The target is a bacterial toxin of the RelE/ParE family, part of a type II toxin-antitoxin system.

Target sequence: MRLQVLFEPEARDELRAARDWYEDAQPGLGEDLIVEVETTIERIVRWPELAPRLLVPERSRPVRRAPLRRFPFGLVYVVIEDTLWVLAVAHSRRRPYYWRDCLSP

The site is rich in arginine. It runs from target R43, R46 and W47 through the E49–P52 loop and the R64–G74 segment to H91–P96. The binder is a 72-residue minibinder that meets this surface with two helices.

Starting binder: NEEIEELEEDLEYADLQRKETRDYLKKKLKKLKKNKDPKYDEMKEYYDDIMKNFAKERADLEKELAAAKAAQ

This is the structural model for those sequences.
């Protein structure tokens, strides 16, 4: 049974912003980003433990970050039961703490 | 200089992320190879690509840091 995939609203907004930025830089590049994110999600669905856990103090959930292959982004995610939650589409230079707010609504 | 300090912190963070990811995935790759798991080739390709991407990202940070120091 495949994991169900859900995006947190902030992660969805981050992806749209990144797509638009790359598409403005070069036609087609934003679509390449979308394909890479989809491919990485499918990889996570097959391997929920694909990426190492992030060291996030005072967190009750095991948060992981899967780097993308061709873009300076990673998918910050957690798997809870049968659901893959994408918490952030995080630029590589972002420190891990900014998605702590997403974990504590 | 705040810009230089931030870039140095970014570089340290990038190196930490690369090391943790490399160490983690190499262990998984070693196990997949030992077990002759059919997923080895896909994981290896992913690993090689993200290691190249980490190296590119680090090179970009080094270039930015050098430029910031030269402008000082």
């Amino acid at each position: 049974m495949r994991l169900q995939v859900l995006f947190e609203p902030e992660a969805r907004d981050e992806l749209r912003a990144a797509r638009d930025w790359y598409e403005d830089a070069q036609p087609g590049l934003g679509e390449d980003l979308i394909v890479e994110v989809e491919t990485t999600i499918e990889r996570i669905v097959r391997w929920p433990e694909l990426a190492p856990r992030l060291l996030v103090p005072e967190r009750s959930r095991p948060v992981r970050r899967a780097p993308l292959r061709r873009f300076p982004f990673g998918l910050v995610y957690v798997v809870i039961e049968d659901t893959l939650w994408v918490l952030a589409v995080a630029h590589s230079r972002r420190r891990p703490y900014y998605w702590r707010d997403c974990l504590s609504p | 200089n705040e810009e230089i300090e931030e870039l140095e912190e970014d570089l340290e963070y990038a190196d930490l992320q690369r090391k943790e990811t490399r160490d983690y995935l190499k262990k998984k790759l070693k196990k997949l190879k030992k077990n002759k798991d059919p997923k080895y080739d896909e994981m290896k390709e992913y690993y090689d690509d993200i290691m190249k991407n980490f190296a590119k990202e680090r090179a970009d940070l080094e270039k930015e840091l050098a430029a910031a120091k030269a402008a000082q």

All structures and binding outcomes here come from computational prediction, not from measurement. Each step makes replacements in the parent, the best binder so far, and is compared with it.

## Step 1: Y46D

Following Y46D, the binder is predicted to bind far less tightly. In the parent, this helix 2 tyrosine lies against target R43, L50 and R69 and hydrogen-bonds to the backbone of P67. With aspartate, no reliable pose emerges. Despite the nearby arginines, a short acid is probably no substitute for the ring and its hydroxyl.

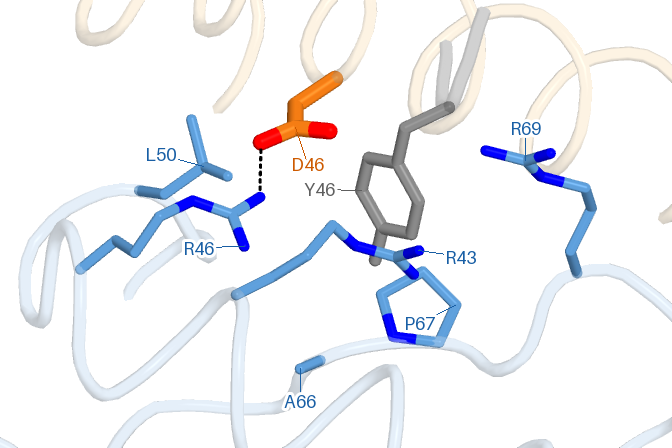
Y46D near target R43, L50, P67 and R69, with the old side chain gray, the new one orange and target residues blue. These views use one predicted model apiece and draw its polar contacts as dashes; the text goes by what most predictions agree on, which may be fewer bonds.

## Step 2: D49N

In the presence of D49N, predicted binding appears diminished. Asparagine still rests on target R69 but cannot keep the aspartate's salt bridge, and binder N53 loses touch with the same arginine. The two side chains are similar in size, so charge is the likely difference.

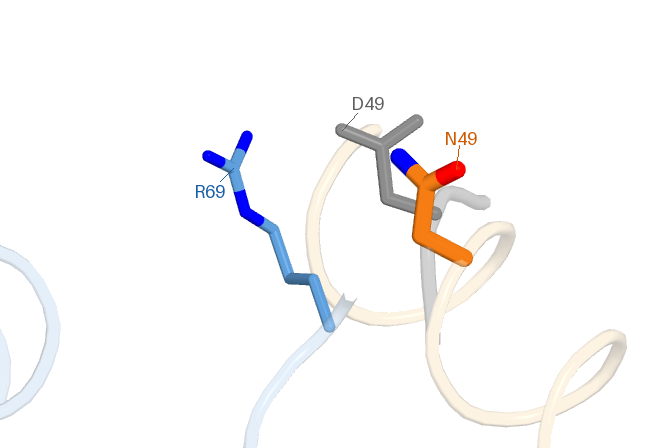
D49N beside target R69.

## Step 3: M43F

With M43F, modelled binding weakens. Both residues pack from helix 2 against target W47 and L50, and binder T21 gains contact with target P52 and P67. The contacts do not explain the decline.

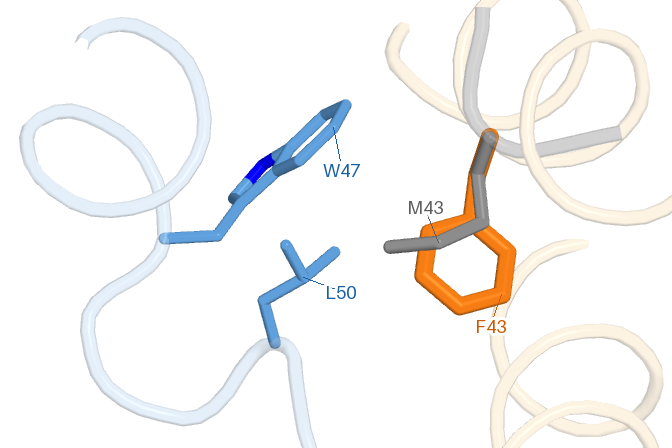
M43F with target W47 and L50.

## Step 4: L7V/Y13L/Y24R

The L7V/Y13L/Y24R change in helix 1 seems to hurt predicted binding. Binder Y24 covers the target's E49–P52 loop and hydrogen-bonds to R64. Arginine bonds to the loop backbone but brings a positive charge close to R64, a plausible penalty. L13 trades target R95 and P96 for L55 and Y97, while V7 makes no lasting contact. The pose also moves, breaking binder Y46's hydrogen bond, so no single cause stands out.

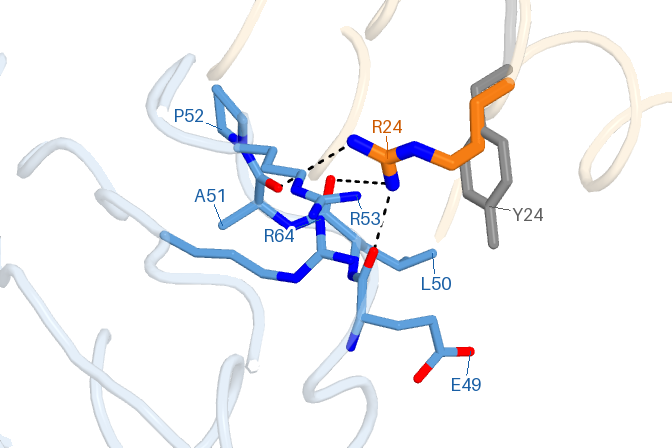
Y24R near target E49–R53 and R64, with the old binder laid onto the new pose.

## Step 5: L61I

As a result of L61I, predicted affinity is gained. Both isomers pack from helix 2 on target R93, and the only other change is that binder Y24 stops packing on target E49. The branching of isoleucine may fit the arginine better, although the contacts do not show why. L61I is carried forward.

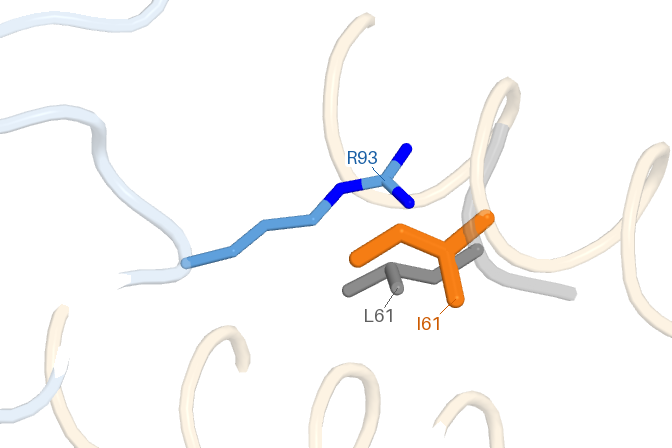
L61I beside target R93.

## Step 6: L7I/D10Q/Q17F

Following L7I/D10Q/Q17F, the binder is expected to bind about as tightly as the parent. Q10 exchanges salt bridges with target R93 and R95 for a hydrogen bond to R93, while binder E9 pairs with R95. F17 settles on target R65 and P96, where glutamine only grazed the surface, and I7 has no stable contact. Gains and losses may cancel, and the parent is kept.

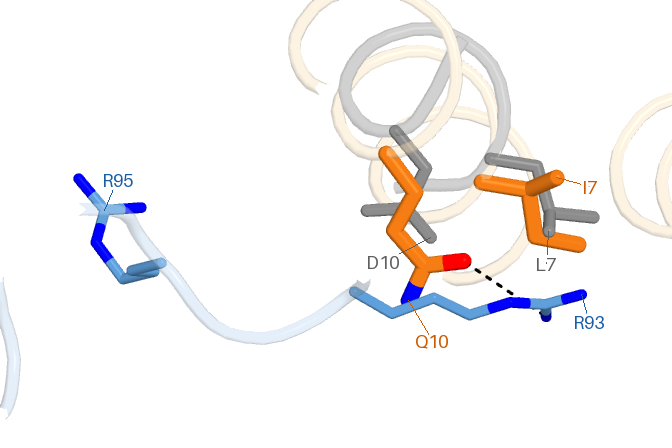
D10Q and L7I with target R93 and R95.

## Step 7: E9D/N53V/E57L

In the presence of E9D/N53V/E57L, predicted binding appears unaffected. V53 gives up hydrogen bonds to the backbone of target L68 and F71 and packs on R70 and P72. L57 rests on target S92 and R93 in place of a salt bridge to R93. New polar contacts may compensate: D9 pairs with target R95, and binder Q17 bonds to target R65 and S92. The parent is unchanged.

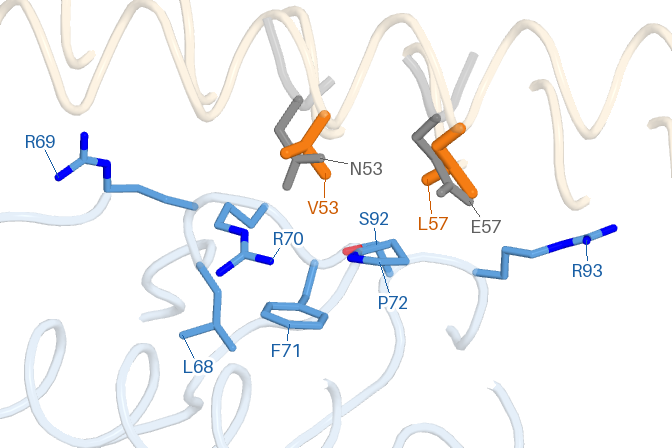
N53V and E57L with target L68–P72, S92 and R93.

## Step 8: D10N/K39W/E64Q

With D10N/K39W/E64Q, modelled binding weakens sharply. N10 reaches only the backbone of target R93, Q64 scarcely meets that residue, and W39 moves from target W47 to R46. Because D10 is neutralized without net cost in step 6, removing both acids around R93 may be what matters, though the tryptophan could also contribute.

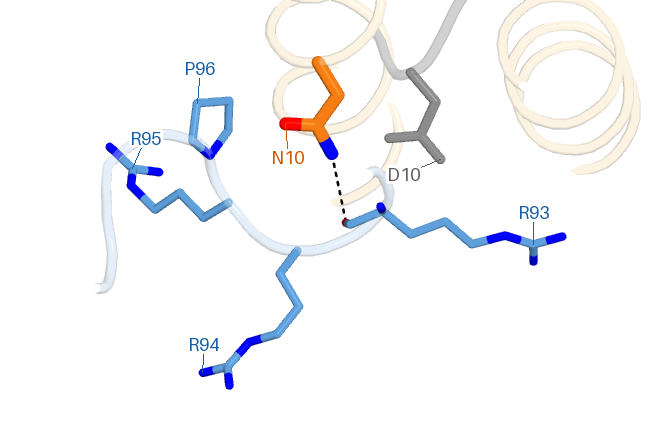
D10N with target R93–P96.

## Step 9: Y13N/Q17F/K28L

The Y13N/Q17F/K28L change seems to help predicted binding. N13 leaves the tyrosine's place on target R95 and P96 to pack on R93 and R94 and hydrogen-bond to the R93 backbone. F17 spreads over target R65, P67, G74 and S92, and binder A14 gains a backbone-to-backbone hydrogen bond with S92. L28 only brushes target L50, whereas lysine lay on E49.

A smaller residue at 13 may let helix 1 sit closer and seat the phenylalanine, which would fit the lack of gain from Q17F alongside Y13 in step 6. No replacement is tested alone, and all three are carried forward.

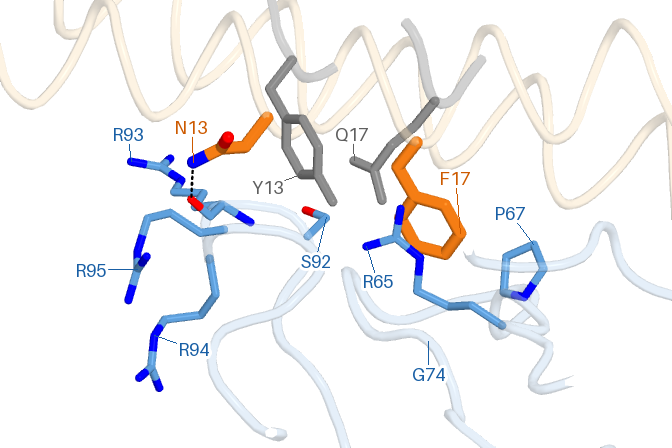
Y13N and Q17F with target R65, P67, G74 and S92–R95.

## Step 10: N13E/E45M/E57P

As a result of N13E/E45M/E57P, much predicted affinity is lost. E13 pairs with target R65, but the backbone hydrogen bonds to target R93 and S92 disappear. M45 and P57 give up salt bridges to target R69 and R93, respectively. Proline may also distort helix 2.

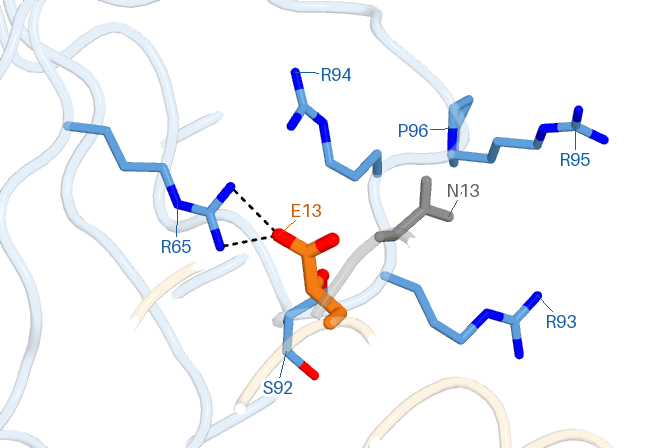
N13E with target R65 and S92–P96.

## Step 11: I61M

Following I61M, the binder is predicted to bind much less tightly. Methionine still packs on target R93, but binder E57 loses its salt bridge there. Leucine, isoleucine and methionine all reach this arginine, so side-chain shape probably matters, though the contacts leave the size of the drop unexplained.

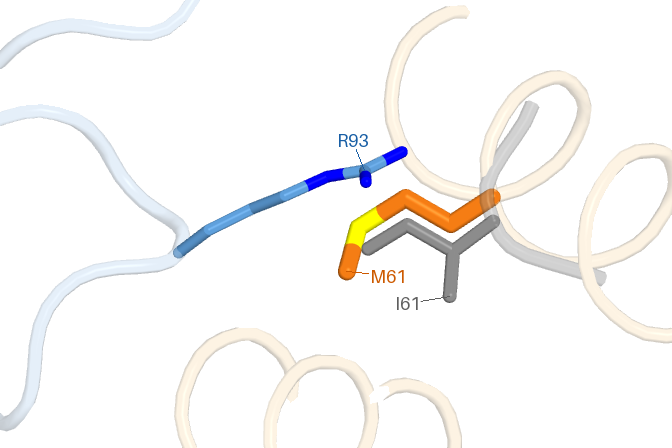
I61M beside target R93.

## Step 12: K39L

In the presence of K39L, modelled binding appears unaffected. Leucine rests on target W47 as lysine does, suggesting that this contact uses the hydrocarbon part of the side chain and not its charge. The parent retains K39.

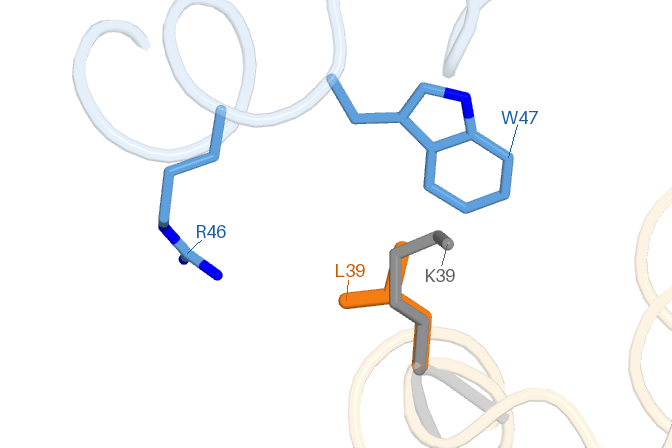
K39L with target R46 and W47.

## Step 13: N13R/E20V/T21L

With N13R/E20V/T21L, predicted binding weakens greatly. R13 lies on target P96, the backbone bonds to target R93 and S92 are lost, and binder F17 leaves target G74. V20 loses an already faint contact, while L21 adds target P52 to P67. A long, positive residue at 13 may fit poorly beside this arginine-rich loop, although its effect is not isolated.

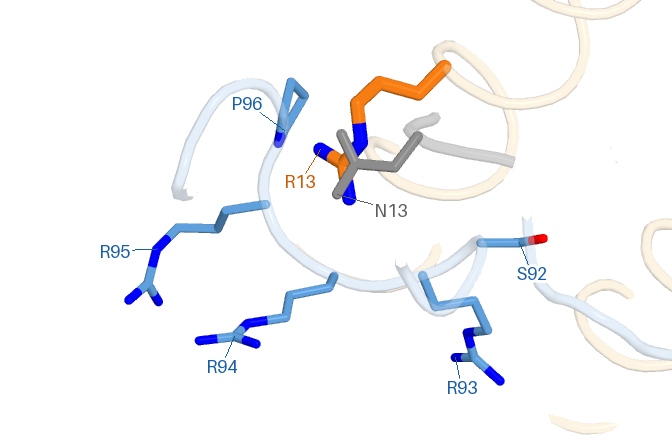
N13R with target S92–P96.

## Step 14: L7F/Y46R/N53L

The L7F/Y46R/N53L change seems to hurt predicted binding severely. The binder adopts a different pose, with R46 skimming target V78 and I80, L53 on target P62, and F7 making no persistent contact. Both residues that bonded to the backbone of target P67–F71 are gone. Given step 1, losing the tyrosine is a likely contributor.

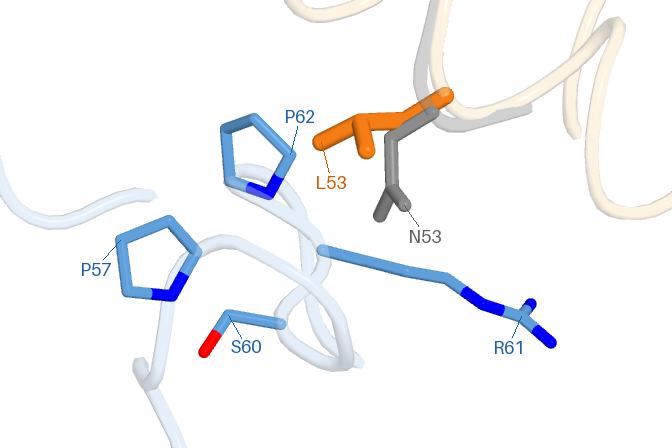
N53L near target P57, S60, R61 and P62, with the old binder laid onto the new pose.

## Step 15: Y46F/D49Y/N53R

As a result of Y46F/D49Y/N53R, some predicted affinity is lost. F46 keeps a ring against target R43 and R69 but lacks the hydroxyl that bonds to P67. Y49 packs on target R69 and R70 without a salt bridge. R53 hydrogen-bonds to target S92 and the backbone of L68, F71 and F73, yet these bonds apparently do not offset the losses, which include binder F54's contact with target P67.

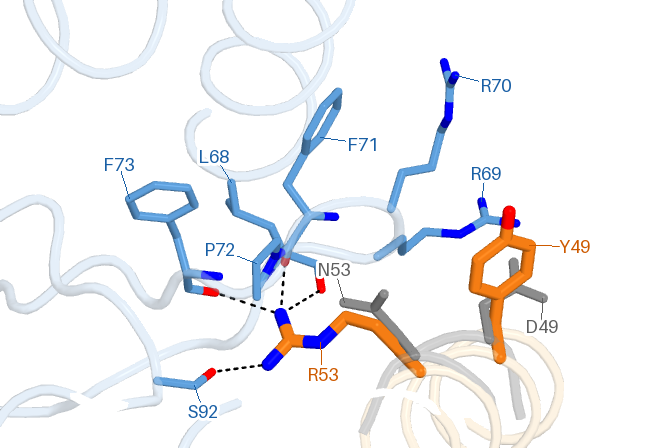
N53R and D49Y with target L68–F73 and S92.

## Step 16: Y24V/M43L/F54W

Following Y24V/M43L/F54W, the binder is expected to bind far less tightly. V24 still touches target L50, A51 and P52 but cannot hydrogen-bond to E49 or R64. L43 and W54 keep their respective target partners, W47 and P67. Farther along the interface, binder N13 loses its hold on target R93, so the cost may include a changed seating of helix 1.

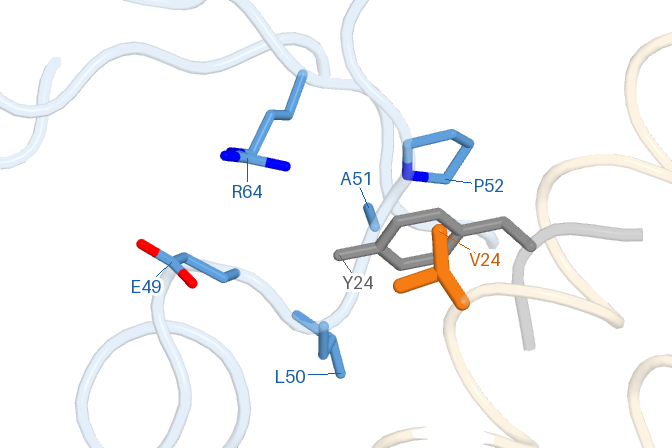
Y24V with target E49–P52 and R64.

## Step 17: E57K

In the presence of E57K, predicted binding appears greatly diminished. Lysine abandons target P72 and R93 for the backbone of L68, and binder N13 detaches from target R93 and R94. Since leucine is tolerated here alongside other replacements in step 7, the added positive charge probably costs more than the missing salt bridge alone.

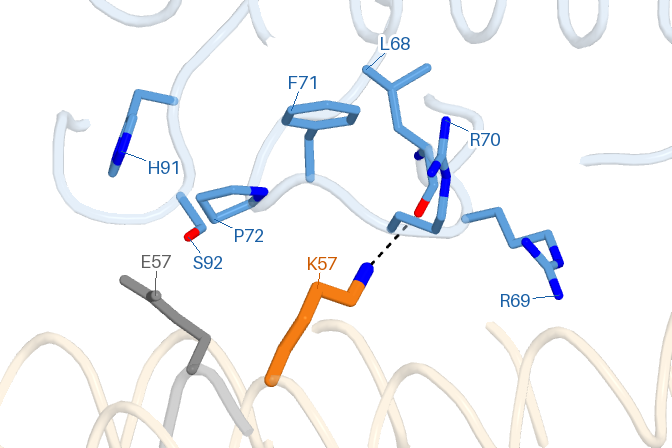
E57K with target L68–P72, H91 and S92.

## Step 18: L7G

With L7G, modelled binding holds steady. Leucine only grazes target R93, and glycine makes no lasting contact. Like the other variants at 7, this suggests a position outside the working interface. The parent keeps L7.

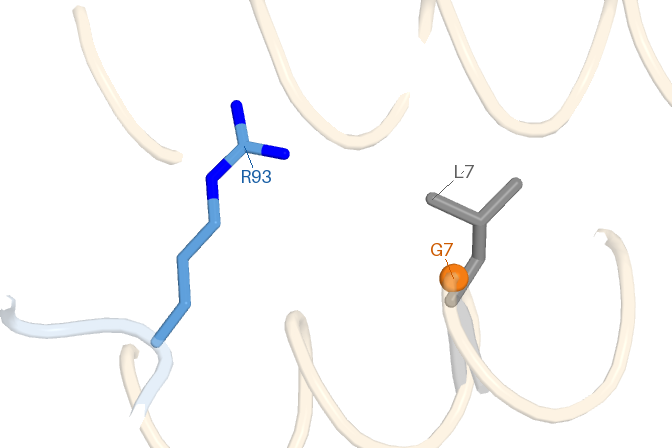
L7G near target R93.

## Step 19: N13K/A14V/E57I

The N13K/A14V/E57I change seems to hurt predicted binding. K13 and V14 both pack on target R93, but the backbone hydrogen bonds to target R93 and S92 are lost, and binder F17 again leaves target G74. I57 keeps target P72 without the salt bridge to R93. Larger residues at 13 and 14 may hold helix 1 away from the loop.

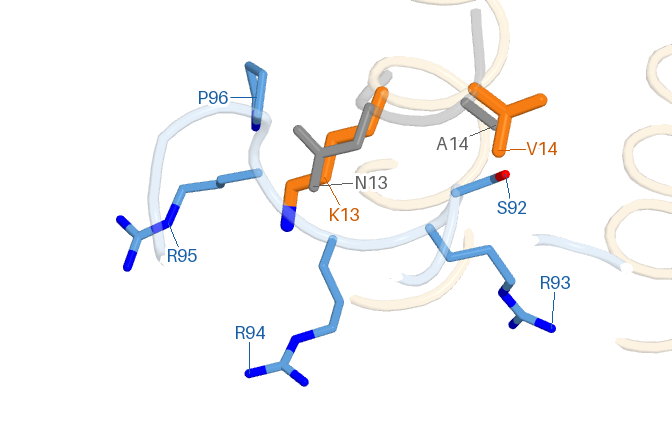
N13K and A14V with target S92–P96.

## Final design and target preferences

The best design comes from step 9 and carries Y13N/Q17F/K28L/L61I. It is predicted to bind far better than the starting binder, with a confidently modelled interface.

Final binder: NEEIEELEEDLENADLFRKETRDYLKKLLKKLKKNKDPKYDEMKEYYDDIMKNFAKERADIEKELAAAKAAQ

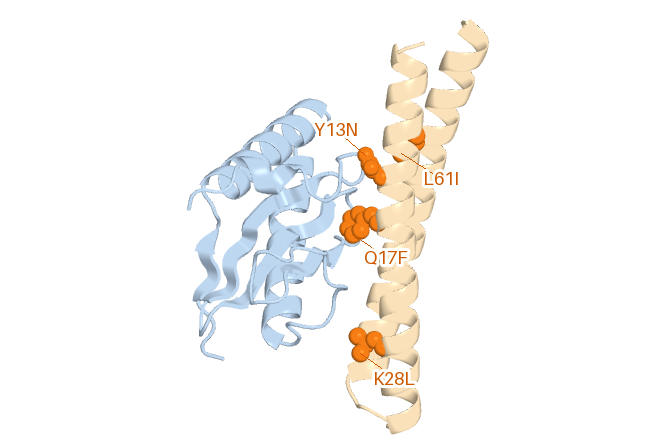
The final complex, with the target pale blue, the binder pale orange and side chains that differ from the start shown as orange spheres.

The predictions favor tyrosines at binder positions 46 and 24, where each combines ring packing with hydrogen bonding, around target P67 and the E49–P52 loop respectively. On helix 1, they favor compact N13 and A14 bonding to the backbone of target R93 and S92, together with aromatic F17 over R65 and P67. On helix 2, they favor isoleucine at 61, methionine over phenylalanine at 43, and an acid at 49 facing target R69. Binder D10, E57 and E64 surround target R93 with negative charge, although D10 or E57 can be exchanged in some combinations, as can N53. Position 7 needs no particular side chain, and 39 accepts lysine or leucine.

The predictions disfavor replacing either tyrosine, lysine at 57 and methionine at 61. On evidence from combined replacements only, they also disfavor long charged residues at 13 and the removal of several acids at once.